Researcher: The target is a nucleotidyltransferase domain-containing protein from Bacteroidales.

Target sequence: MRHQQVINQIRQLLKRVVPEAEVILYGSQARGDAQNESDIDLLILINDKVLTPEYEHTIIRALYELEVASGVIISPIIMSHQQWNNRPFHTPFSINIMNEGVIL

Starting nanobody, numbered sequentially along the chain: QVQLQESGGGLVAAGGSLRLSCAASGNTFGITFMGWYRQAPGKERELVASIGELGITNYADSVKGRFTISRDNAKNTVYLAMASLKPEDTAVYYCAALRFRERGGYAGDESLWDYWGQGTQVTVSS

Modeller: All structures and binding effects here are predictions, not measurements, and may be mistaken.

Researcher: What does Y106I do in the binder's CDR3?

Modeller: It is expected to reduce affinity sharply. Tyr106 lies across the target's Ala69, Ser70 and Gly71, where a helix ends, while isoleucine reaches only Gly71. A broad ring probably covers this patch of small residues better.

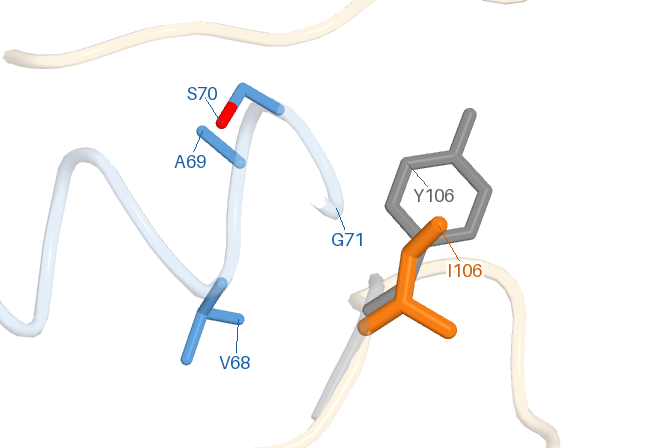
Y106I near target Ala69, Ser70 and Gly71, with the old side chain gray, the new one orange and target residues blue. These views use one predicted model apiece and draw its polar contacts as dashes; the text follows the consensus of the predictions, so the two can differ.

Researcher: And L54R, in CDR2?

Modeller: A large drop in affinity is expected. Leu54 rests against the target's Ala62 and Glu65, with backbone hydrogen bonds to Arg16 and Glu65. The arginine design has no reliable pose, perhaps because a long, charged side chain fits poorly beside target Arg16 and Arg61.

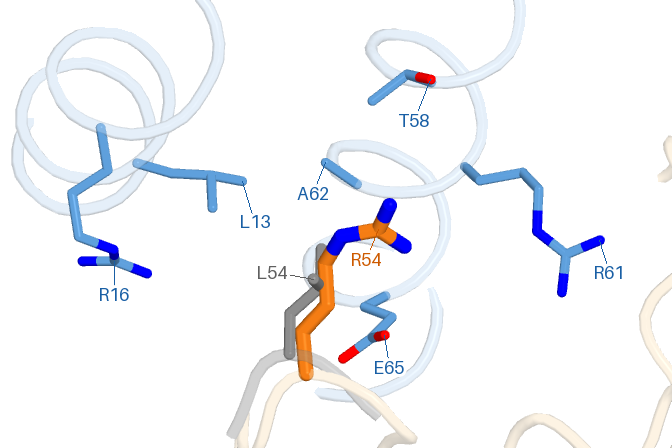
L54R with target Arg16, Arg61, Ala62 and Glu65.

Researcher: How about L54F+G105L+Y106W?

Modeller: That is expected to reduce affinity. Phe54 adds contact with the target's Val17, Thr58 and Arg61. In CDR3, however, Leu105 finds no steady partner, Trp106 leaves the helix end for target Tyr64 and Val68, and binder Ala107 loses its packing and backbone hydrogen bond with Val68. The CDR3 losses may outweigh the added contact.

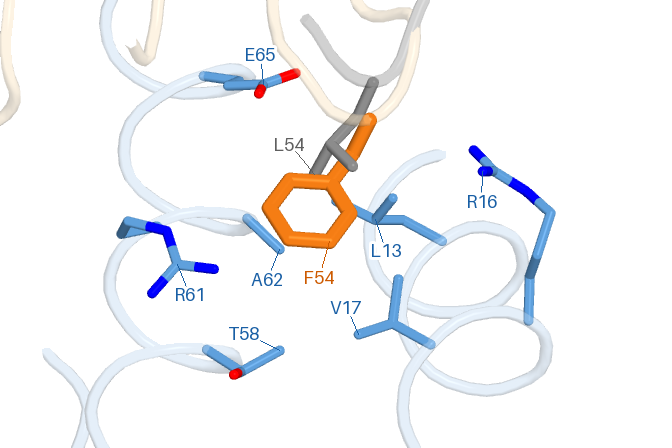
L54F with target Val17, Thr58, Arg61, Ala62 and Glu65.

Researcher: What happens with G52R?

Modeller: Affinity is expected to fall steeply. The binder's Gly52 just grazes target Glu65, and although arginine offers the opposite charge, no dependable pose emerges. There may be too little room between CDR2 and the helix.

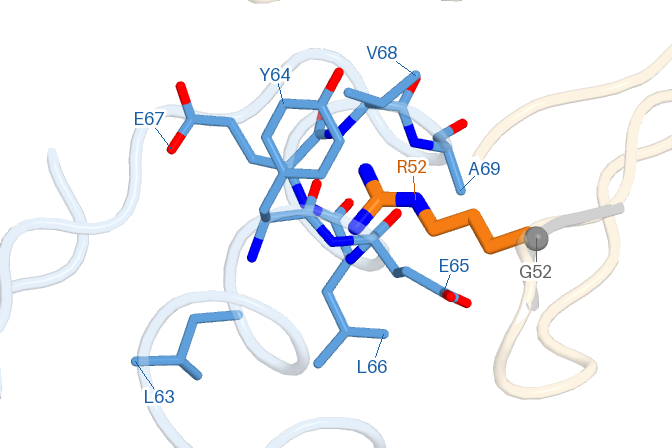
G52R laid onto the parent's pose, near target Tyr64, Glu65 and Val68.

Researcher: What about F100Y+R101K+R103G, all in CDR3?

Modeller: This is expected to enhance affinity, and it becomes the parent. Tyr100 keeps phenylalanine's contacts with target Arg61 and Tyr64, and Lys101 brushes Tyr64 as arginine did. Gly103 gives up faint contact with target Tyr64 and Ile73, while binder Thr32 gains a hydrogen bond to Tyr64. Shedding a bulky arginine may let the loop settle, but no single edit can be credited.

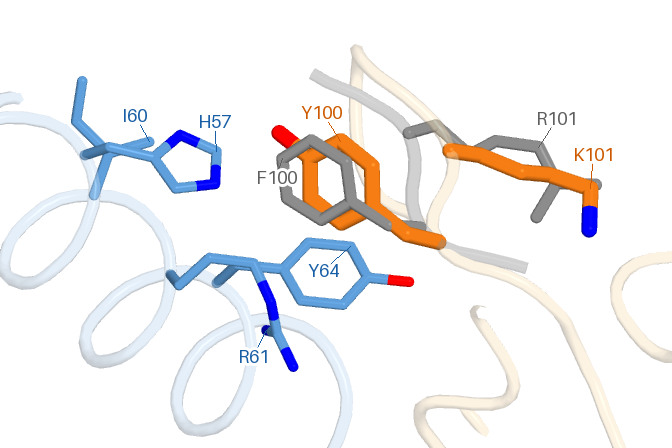
F100Y and R101K with target His57, Ile60, Arg61 and Tyr64.

Researcher: And L54F+N58Q+G105S?

Modeller: Reduced affinity is expected. Phe54 again spreads over more of the target, and Ser105 stays as peripheral as glycine. Asn58 had hydrogen-bonded to the backbone of target Ala69, whereas the longer glutamine only skims it. Binder Thr32 and Phe33 also lose their hold on target Tyr64, so there are several possible causes.

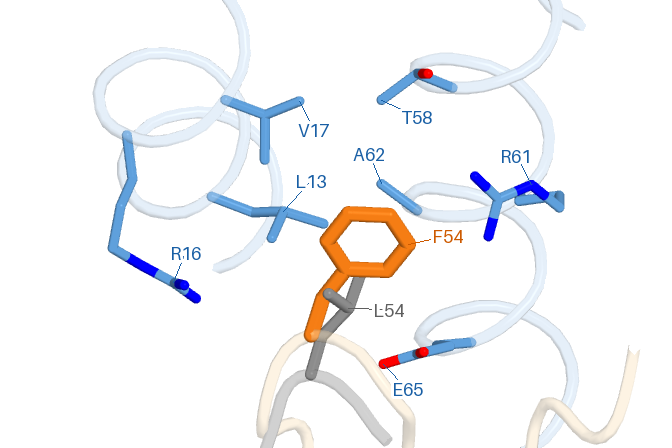
L54F beside target Arg16, Val17, Thr58 and Arg61.

Researcher: What does G105A do alone?

Modeller: It is expected to reduce affinity. Alanine, like glycine, makes only glancing contact, but the binder shifts around target Tyr64: Thr32 loses its hydrogen bond and Phe33 its packing, while Lys101 gains a backbone hydrogen bond. The loop may need glycine's conformational freedom here.

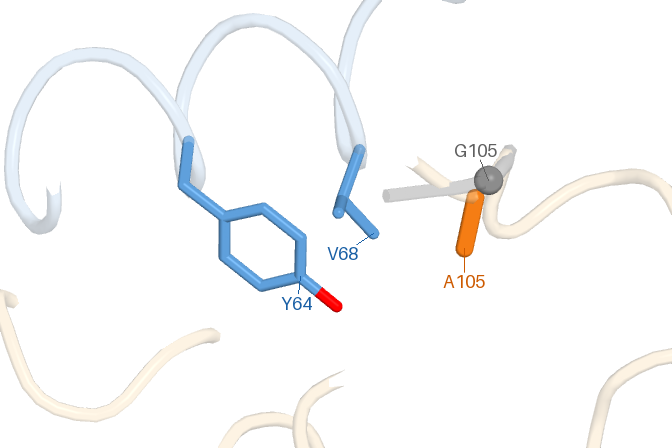
G105A with target Tyr64 and Val68.

Researcher: And F29S, in CDR1?

Modeller: Affinity is expected to stay about the same, and the parent is retained. Neither side chain makes lasting contact with the target, which probably explains the tolerance.

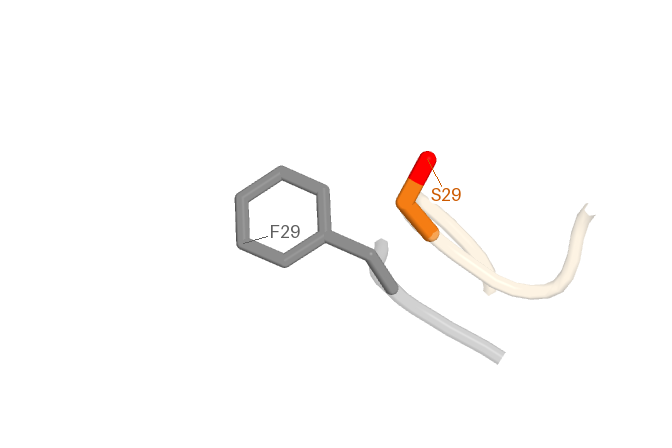
F29S, with no target residue close enough to be drawn.

Researcher: How does G55D+Y100Q+Y106A fare?

Modeller: It is expected to reduce affinity greatly, and its pose is uncertain. The binder loses the ring against target Arg61 and Tyr64 and the ring over the helix end, while gaining an acid near target Glu65. Any of these could contribute.

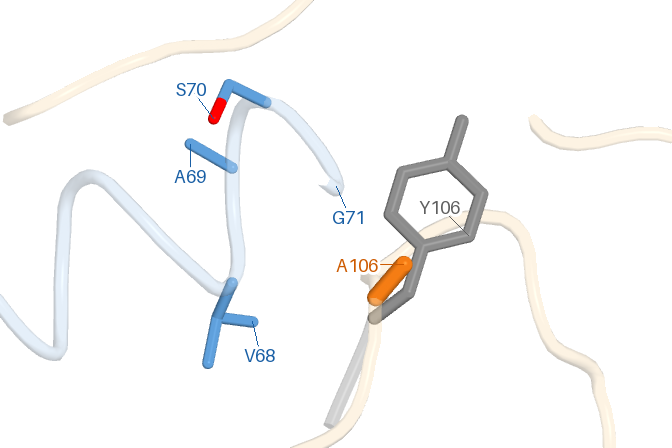
Y106A with target Val68, Ala69, Ser70 and Gly71.

Researcher: What about F33I, in CDR1?

Modeller: Enhanced affinity is expected, so this is the new parent. Isoleucine keeps contact with target Tyr64 and Val68 but lets go of Glu65. Binder Leu98 now meets Tyr64, Tyr100 reaches target Ile60, and a backbone hydrogen bond from Lys101 to Tyr64 replaces Thr32's bond. The smaller hydrophobic side chain may let CDR3 sit closer.

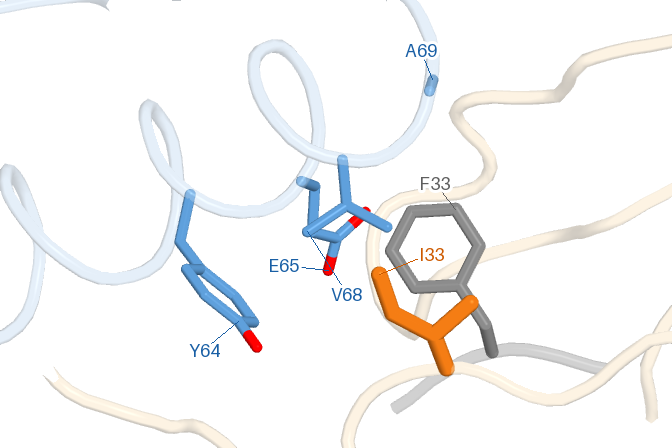
F33I with target Tyr64, Glu65, Val68 and Ala69.

Researcher: And L54V+L112V?

Modeller: The pair is expected to reduce affinity. Val54 preserves contact with target Ala62 and Glu65 and has a backbone hydrogen bond to Arg16. In CDR3, Val112 no longer reaches target Val68 as leucine did. That lost hydrophobic contact is a plausible cause, though it isn't isolated.

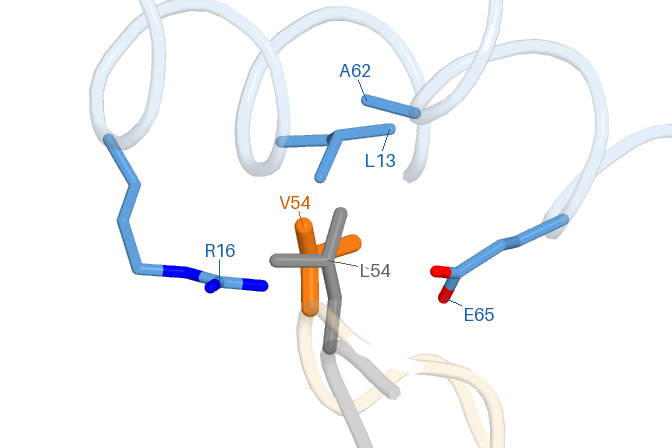
L54V with target Leu13, Arg16, Ala62 and Glu65.

Researcher: What comes of T32Y+G52P+G105Q?

Modeller: A severe loss of affinity is expected, with no trustworthy pose. Binder Thr32 had leaned on target Tyr64, and both glycines lay at the target's surface. Each glycine has already proved sensitive alone, so this says little about a ring at position 32.

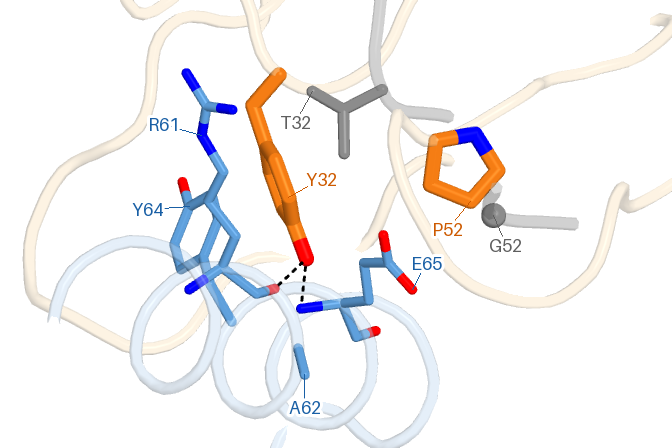
T32Y and G52P with target Arg61, Ala62, Tyr64 and Glu65.

Researcher: And G52T+G55N?

Modeller: These are expected to reduce affinity considerably. Thr52 gains packing and a hydrogen bond with target Glu65, while Asn55 loses glycine's slight contact there. Binder Leu98, Tyr100 and Leu112 come away from target Tyr64, Ile60 and Val68, respectively. Added bulk in CDR2 may tilt the binder, costing more than the new bond provides.

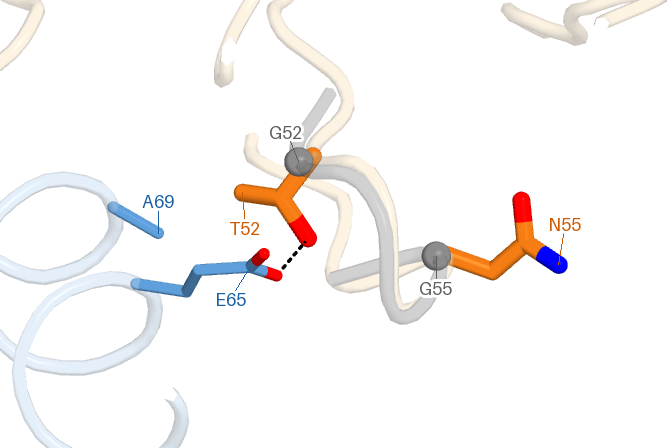
G52T and G55N with target Glu65 and Ala69.

Researcher: What does Y106L do?

Modeller: Affinity is expected to drop heavily. Like isoleucine, leucine touches target Gly71 but misses Ala69 and Ser70. Hydrophobicity alone seems unable to replace tyrosine's flat shape and reach.

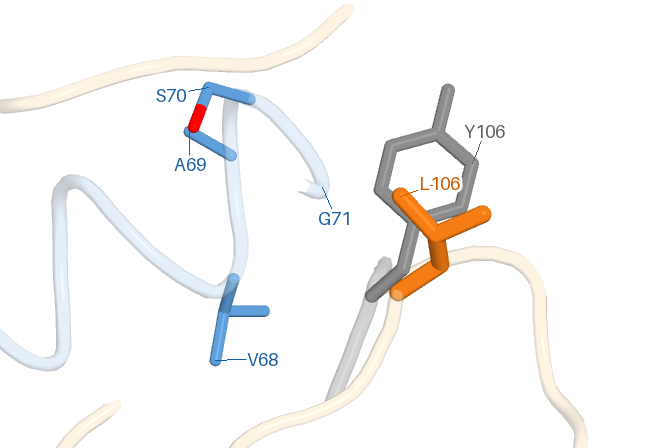
Y106L with target Ala69, Ser70 and Gly71.

Researcher: How about T32F+R99I?

Modeller: That is expected to enhance affinity, and both edits pass into the parent. Thr32 met only target Tyr64, whereas Phe32 spans Arg61, Tyr64 and Glu65. Binder Ile33 now contacts Glu65, and the Gly55 and Ile56 backbones hydrogen-bond to it. Ile99 makes no steady contact where arginine grazed Tyr64, and the Leu98 and Lys101 contacts with Tyr64 go, as does Tyr100's with Ile60. The ring's wider coverage is a likely contributor, though R99I may also matter.

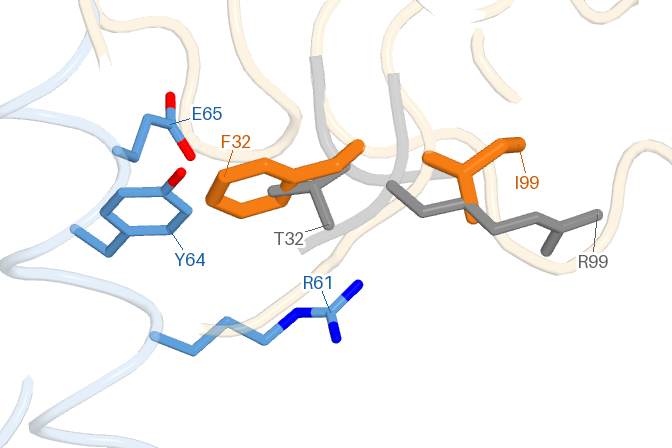
T32F and R99I with target Arg61, Tyr64 and Glu65.

Researcher: And L54D?

Modeller: It is expected to reduce affinity drastically, leaving no credible pose. Aspartate removes leucine's nonpolar contact with target Ala62 and puts a negative charge near Glu65. With arginine also faring poorly, this site appears to disfavor either charge.

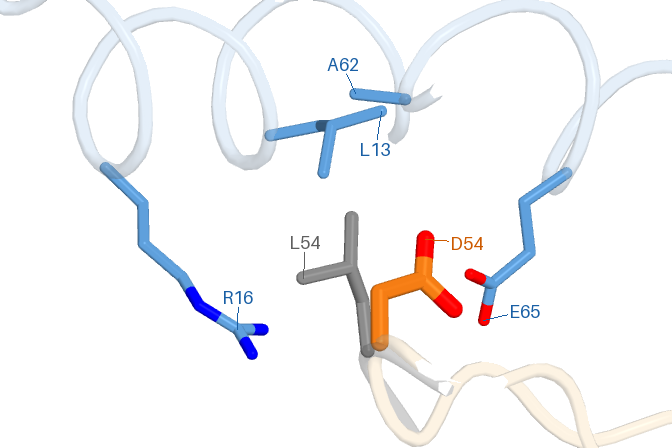
L54D laid onto the parent's pose, with target Arg16, Ala62 and Glu65.

Researcher: What about G55R+G103F+A107I?

Modeller: Much lower affinity is expected. Phe103 and Ile107 keep the backbone hydrogen bonds to target Tyr64 and Val68, and Ile107 adds contact with Ala69. But Arg55 loses glycine's backbone bond to target Glu65, while binder Ile33 and Asn58 lose packing against Glu65 and Ala69. A disturbed CDR2 is one possible explanation.

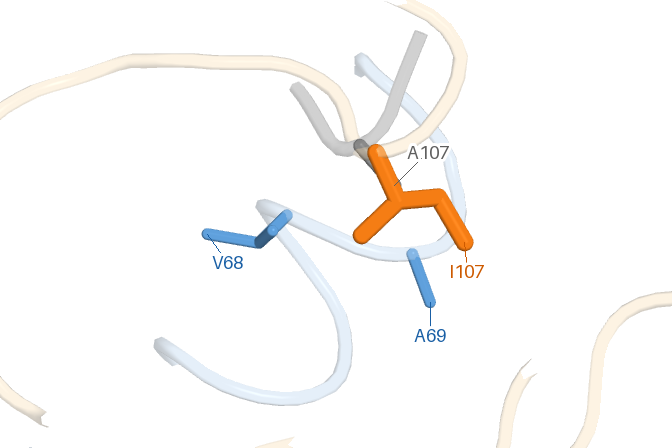
A107I with target Val68 and Ala69.

Researcher: And F32P?

Modeller: This is expected to reduce affinity. Proline retains target Tyr64 but not Arg61 or Glu65, and the backbone bonds from binder Gly55 and Ile56 to Glu65 disappear. Some new CDR3 contacts apparently don't compensate. That supports a role for the Phe32 ring, although proline also constrains the backbone.

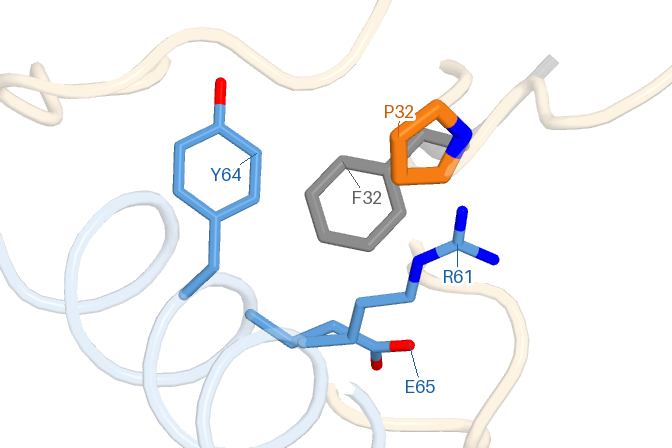
F32P with target Arg61, Tyr64 and Glu65.

Researcher: What does L54Q+N58I+A107F do?

Modeller: It is expected to reduce affinity substantially. Gln54 reaches target Leu13 and hydrogen-bonds to Arg16. However, Ile58 cannot make asparagine's bond to the target's Ala69 backbone, and Phe107 shifts to Glu67 and Gly71, losing the backbone pairing with Val68. Binder Tyr106 also slips off Ala69, suggesting a loosened grip on the helix end.

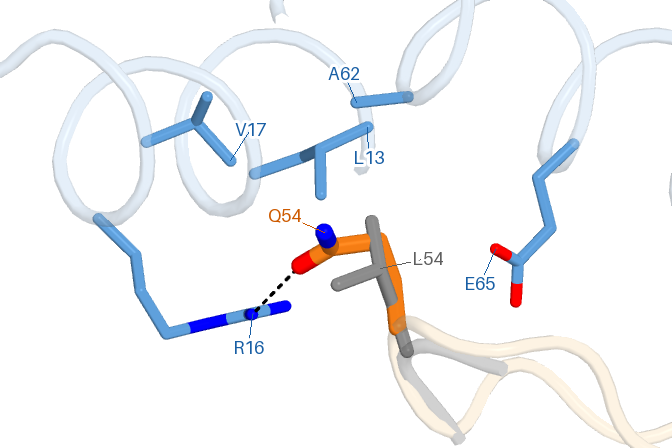
L54Q with target Leu13, Arg16, Ala62 and Glu65.

Researcher: Which design is best overall?

Modeller: The one carrying T32F+F33I+R99I+F100Y+R101K+R103G. It is expected to enhance affinity greatly over the start, and its interface is confidently modelled.

Final sequence: QVQLQESGGGLVAAGGSLRLSCAASGNTFGIFIMGWYRQAPGKERELVASIGELGITNYADSVKGRFTISRDNAKNTVYLAMASLKPEDTAVYYCAALIYKEGGGYAGDESLWDYWGQGTQVTVSS

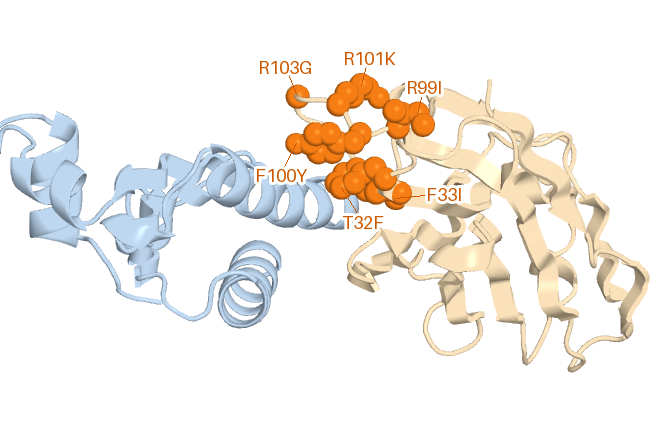
The final complex, with the target pale blue, the binder pale orange and side chains that differ from the start as orange spheres.

Researcher: So what does this target want from a binder?

Modeller: The predictions favor close coverage of the target helix from His57 to Ser70. Aromatic rings at binder positions 32 and 100 lie against target Arg61 and Tyr64, a compact hydrophobic Ile33 meets Val68, and Tyr106 covers the helix end. In CDR2, Leu54 and Ile56 provide nonpolar contact, and Glu53 forms a salt bridge with target Arg61.

Backbone hydrogen bonds secure the fit: binder residues 53 to 56 bond to target Glu65, Gly103 to Tyr64 and Ala107 to Val68, while the Asn58 side chain bonds to the Ala69 backbone.

The predictions argue against charge at binder position 54, aliphatic replacements for Tyr106, and side chains at Gly52 or Gly105. Keeping Gly55, Asn58, Ala107 and Leu112 also looks safer, though they changed only alongside other edits. Extra contact at one position is a poor bargain when it unseats the neighboring loops.